The site on the SUI1 translation factor homolog from a Candidatus Lokiarchaeota archaeon posed a problem of mixed charge. Acidic and basic side chains lay side by side on its loops and strands, with few hydrophobic groups between them, and an antibody Fv had to accommodate both. All structures and effects on binding were computed from models of the interface, and none was measured.

Target: MSICPKCSLPKELCVCGDIEQEESQIKIRVVKRKYGRVVTLIEGLETGVMKDIVNKLKTKCACGGTNKKDHLELQGDHRHVAKDFLIHTGYSEDKILVQ

Starting Fv: VH: QVQLQQSGAELVKPGASVKLSCKASGYTFTRYYMYWVKQRPGQGLEWIGEIYPGNDDTNFNEKFKSKATLTVDKSSSTAYMQLSSLTSEDSAVYYCTRRGLRIYWGQGTLVTVSA VL: DIQMTQSPASLSVSVGETVTITCRASENIEDFLAWYQQKQGKSPQLLVYAADSLNDGVPSRFSGSGSGTQYSLKINSLQSEDFGSYYCQHKYDDPLTFGGGTKLEIK

Numbering is sequential along each chain. Antibody residues are labelled VH or VL, and unlabelled residues belong to the target. Initially, the VH loops met Glu23, Glu46, Thr47, Lys69 and Asp70, while VL carboxylates paired with Lys27, Arg29, Arg33 and Lys69. Each candidate was built on and compared with the best design to that point, termed the working design.

## Candidate 1: VH 52, VL 31 and VL 53

Together, VH p.Tyr52Leu, VL p.Asp31Gly and VL p.Ser53Asn were predicted to improve binding by a large margin. In CDR-H2, VH Leu52 rested on Gly48, whereas the tyrosine had rested on Thr47, and VH Tyr33 gained contacts with both. VL Gly31 gave up a salt bridge to Arg29, and VL Asn53 kept the hydrogen bond to Lys27. A closer fit against the Thr47–Gly48 turn may have helped, but no mutation could be credited individually. All three entered the working design.

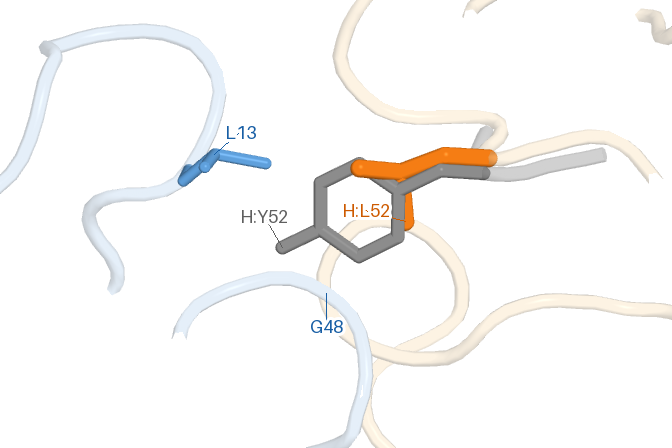
VH p.Tyr52Leu near Leu13 and Gly48, with the old binder laid onto the new pose (old side chain gray, new orange, target residues blue). Throughout, dashed lines are the polar contacts of just the one model drawn; the text counts only contacts that most of the models share.

## Candidate 2: VH 32, 54 and 98

For VH p.Tyr32Trp, p.Gly54Asp and p.Arg98Ile, the computed call was sharply weaker binding. The tryptophan extended the tyrosine's contact with Glu46 to Glu20 and Leu45, but the isoleucine could not replace the salt bridge to Glu23. The aspartate found no stable partner where glycine had grazed Glu12 and Leu13. The pose shifted, and the cause could not be assigned to one mutation.

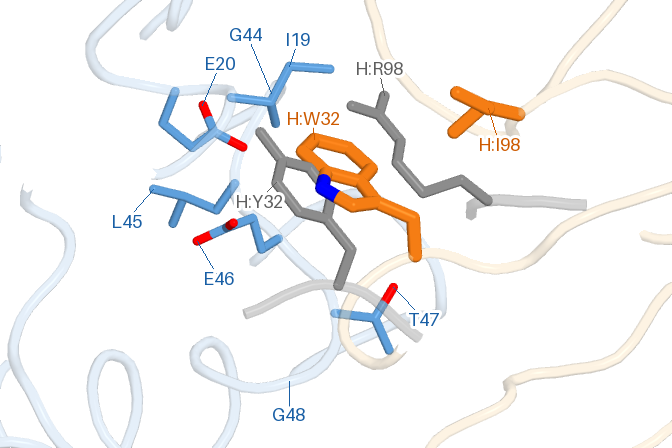
VH p.Tyr32Trp and p.Arg98Ile with Glu20, Leu45 and Glu46.

## Candidate 3: VH 98

Next to the working design, the VH p.Arg98Lys variant was predicted to bind less well. Arginine at this CDR-H3 position had formed a salt bridge with Glu23, which lysine only brushed. Positive charge alone therefore seemed insufficient, and the reach of the guanidinium group probably mattered.

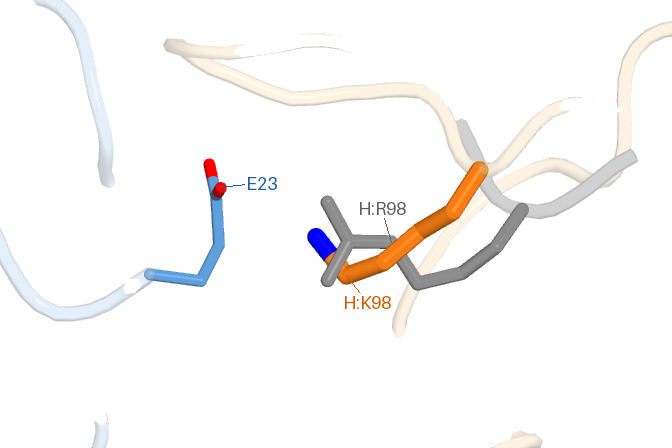
VH p.Arg98Lys with Glu23.

## Candidate 4: VL 96

If tested, VL p.Leu96Tyr would be expected to fall far behind the working design. The CDR-L3 leucine had made only marginal contact with Asp70, yet with tyrosine the complex could not be modelled reliably. The ring may have been too large for the space beside that loop.

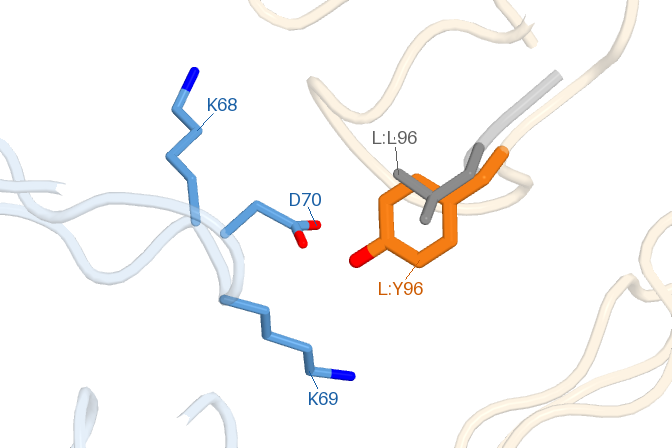
VL p.Leu96Tyr with Lys68, Lys69 and Asp70, the variant laid onto the earlier design's pose.

## Candidate 5: VH 99

VH p.Arg99Gln was flagged in the predictions as probably looser than the working design. The CDR-H3 arginine had lain against Thr47 and Lys69 and formed a salt bridge with Asp70, whereas glutamine merely skimmed Thr47. Relief from the like charge of Lys69 apparently did not compensate for those losses.

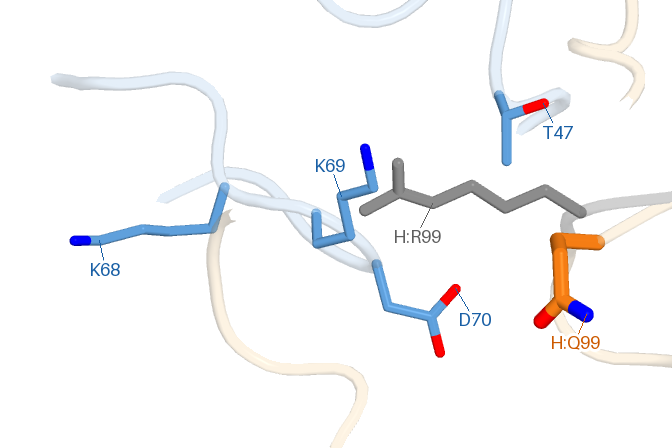
VH p.Arg99Gln with Thr47, Lys69 and Asp70.

## Candidate 6: VH 31, VH 101 and VL 50

The combination of VH p.Arg31Tyr, VH p.Leu101Phe and VL p.Ala50Val was predicted to impair binding severely. VH Arg31 had paired with Glu46 and packed against Leu13, Val15 and Val49. VH Leu101 had contacted Glu23 and Gly44, and VL Ala50 had grazed Glu43. No dependable pose emerged, so lost charge could not be separated from added bulk.

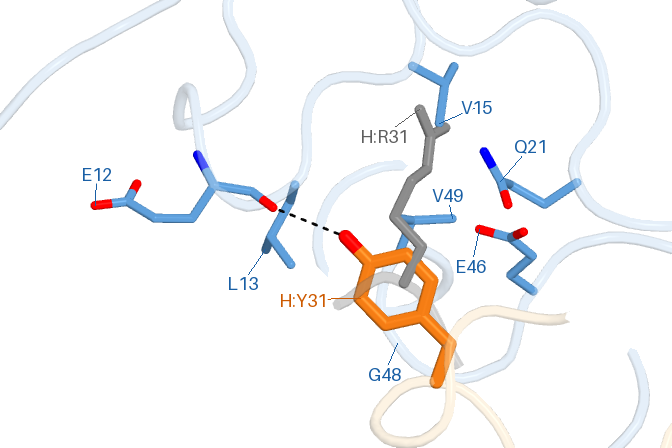
VH p.Arg31Tyr with Leu13, Val15, Glu46 and Val49.

## Candidate 7: VL 91

The prediction for VL p.Lys91Tyr was a steep drop in binding. In CDR-L3, tyrosine still lay against Asp70 but lacked the lysine's salt bridge, and the more distant pairing of VH Arg98 with Glu23 also disappeared. A rigid ring may have fitted poorly here and disturbed the wider interface.

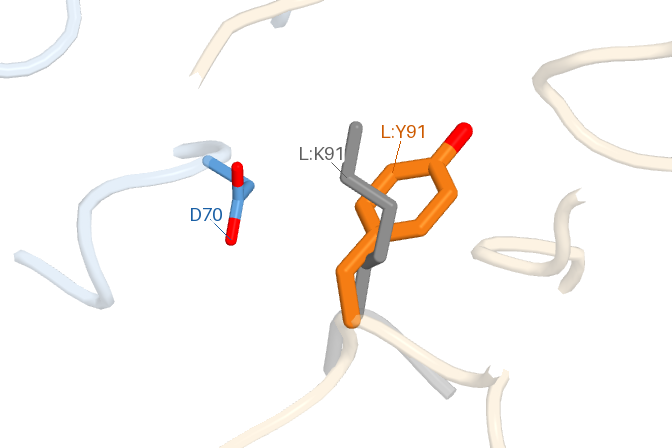
VL p.Lys91Tyr with Asp70.

## Candidate 8: VH 32, 50 and 98

With VH p.Tyr32Glu, p.Glu50Arg and p.Arg98Ser, modelled binding was far worse than for the working design. No trustworthy pose was obtained. Judged from the earlier contacts, the mutations placed an acid beside Glu46, set a base against Lys69 in place of a salt bridge, and removed the partner of Glu23. Any of these could have contributed.

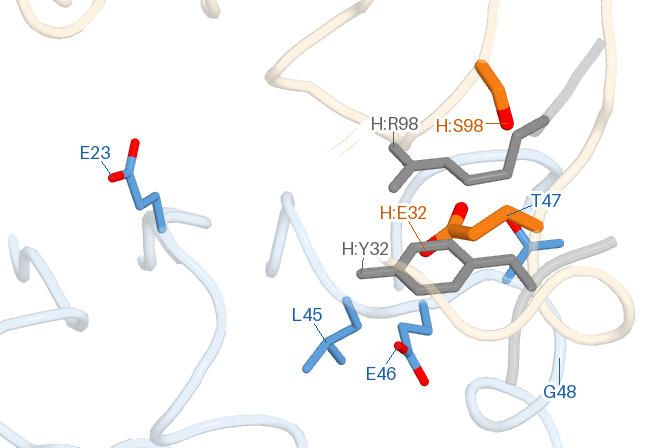
VH p.Tyr32Glu and p.Arg98Ser with Glu23 and Glu46.

## Candidate 9: VH 31, VH 52 and VL 53

A variant carrying VH p.Arg31Tyr, VH p.Leu52Asp and VL p.Asn53Ser would be expected to trail the working design badly. It could not be placed on the target with confidence. Serine at VL 53 had already hydrogen-bonded to Lys27 in the starting design, so suspicion fell on the loss of VH Arg31 and on the carboxylate replacing leucine against Gly48.

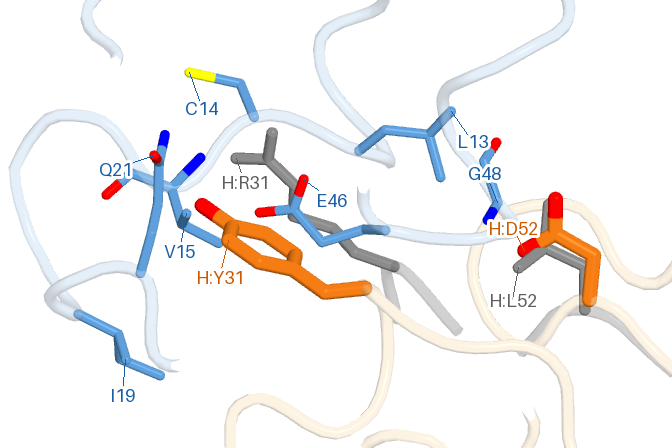
VH p.Arg31Tyr and p.Leu52Asp with Val15, Glu46 and Gly48, the variant laid onto the earlier design's pose.

## Candidate 10: VH 101

VH p.Leu101Ile was flagged for weaker predicted binding than the working design. The CDR-H3 side chain stayed on Gly44 but exchanged Glu23 for Glu43, and VH Tyr33 lost contact with Gly48. Branching closer to the backbone may have altered the loop's fit, although these modest changes did not clearly explain the result.

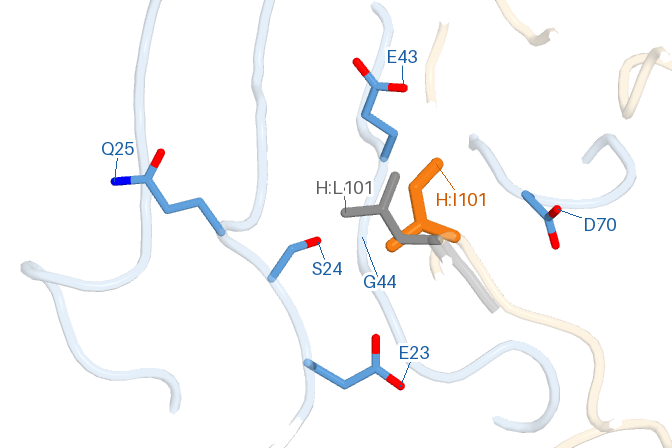
VH p.Leu101Ile with Glu23, Glu43 and Gly44.

## Candidate 11: VL 91

VL p.Lys91Ser was predicted to improve binding. Serine remained against Asp70 and replaced the salt bridge with a hydrogen bond, while VH Thr28 gained a hydrogen bond to Glu20 and some VH Tyr33 packing was lost. Taken with the tyrosine result, this suggested that the position needed a compact polar group more than a charge. The mutation joined the working design.

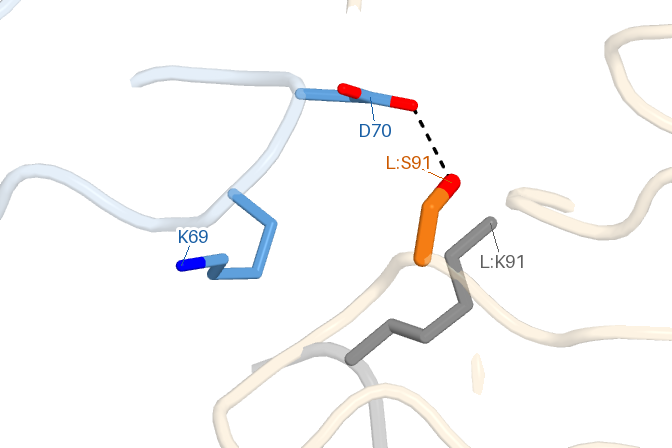
VL p.Lys91Ser with Lys69 and Asp70.

## Candidate 12: VH 103

For VH p.Ile103Lys, the computed call was stronger binding. The CDR-H3 isoleucine had made no lasting target contact, whereas lysine formed a salt bridge with Asp70. This restored a cationic partner for that carboxylate from a new direction, which plausibly outweighed lost hydrogen bonds to Glu20 and Glu23. The mutation was carried forward.

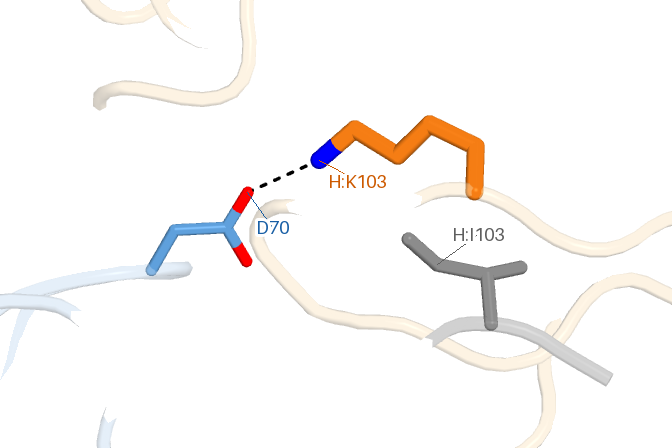
VH p.Ile103Lys with Asp70.

## Candidate 13: VL 30

Compared with the working design, VL p.Glu30Trp was predicted to bind much worse. In CDR-L1, tryptophan preserved the backbone hydrogen bond to Arg29 and the packing on Val31, but only rested against Arg33, with which glutamate had formed a salt bridge. Aromatic contact appeared to be a poor substitute for that charge pair.

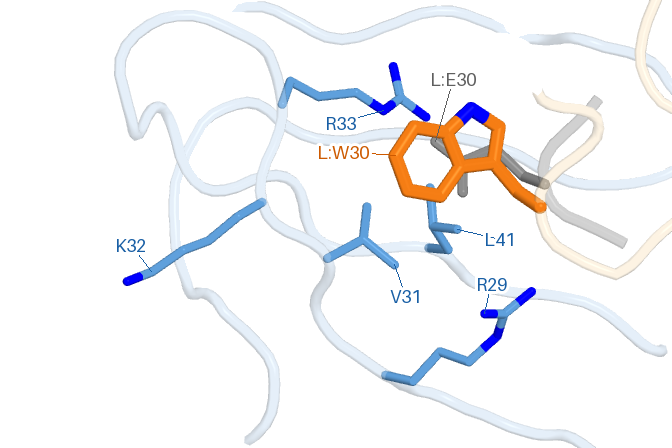
VL p.Glu30Trp with Arg29, Val31, Arg33 and Leu41.

## Candidate 14: VL 93

If tested, VL p.Asp93Glu would be expected to come out about level with the working design. Both CDR-L3 acids formed a salt bridge with Lys68, although glutamate lost the accompanying packing. The flexible target lysine presumably accommodated either length. Aspartate was retained.

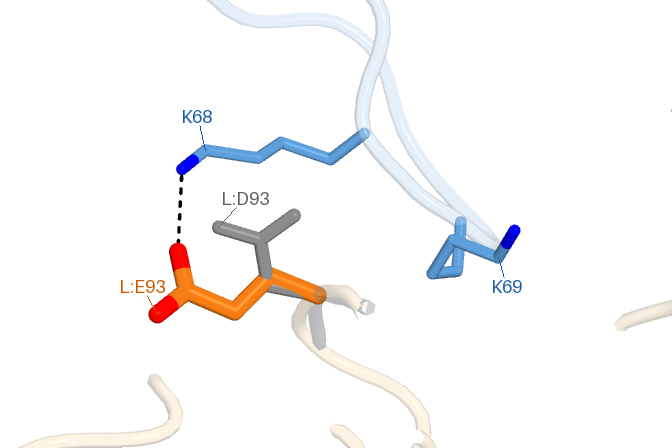
VL p.Asp93Glu with Lys68 and Lys69.

## Candidate 15: VH 31

VH p.Arg31Tyr alone was flagged in the predictions as probably far looser than the working design. The CDR-H1 arginine had hydrogen-bonded to the Cys14 backbone, paired with Asp18 and packed on Val15 and Glu46. Tyrosine left no credible pose, probably because a neutral ring could not reproduce that network. This mutation may thus have sufficed to explain candidates 6 and 9.

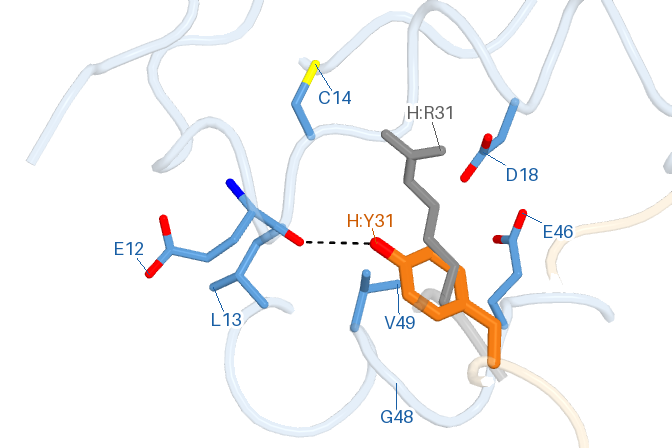
VH p.Arg31Tyr with Cys14, Asp18 and Glu46.

## The final design and the target's preferences

The best design was candidate 12, which combined VH p.Tyr52Leu and p.Ile103Lys with VL p.Asp31Gly, p.Ser53Asn and p.Lys91Ser. Its interface was modelled with confidence, and its predicted binding far exceeded that of the starting Fv.

Final Fv: VH: QVQLQQSGAELVKPGASVKLSCKASGYTFTRYYMYWVKQRPGQGLEWIGEILPGNDDTNFNEKFKSKATLTVDKSSSTAYMQLSSLTSEDSAVYYCTRRGLRKYWGQGTLVTVSA VL: DIQMTQSPASLSVSVGETVTITCRASENIEGFLAWYQQKQGKSPQLLVYAADNLNDGVPSRFSGSGSGTQYSLKINSLQSEDFGSYYCQHSYDDPLTFGGGTKLEIK

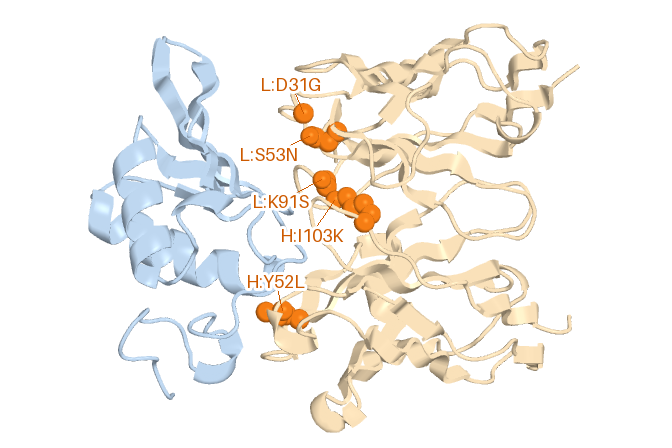
The final complex, with the target pale blue, the binder pale orange and side chains that differ from the start as orange spheres.

The predictions favored arginine at VH 31, against Cys14, Asp18 and Glu46, and at VH 98, facing Glu22 or Glu23. Asp70 was best served by VH Arg99, VH Lys103 and a small hydrogen-bonding residue at VL 91. The target's basic residues were met by acids: VL Glu30 for Arg33, either carboxylate at VL 93 for Lys68, and VH Glu50 and VL Asp94 for Lys69, although the last two were never varied alone. Leucine was preferred to isoleucine at VH 101, and leucine at VH 52 covered Gly48, with support only from a combined change.

The predictions argued against shortening or neutralizing the key arginines, and against aromatic replacements at VH 31 and VL 30, 91 and 96. Overall, they favored well-placed complementary charges over added bulk.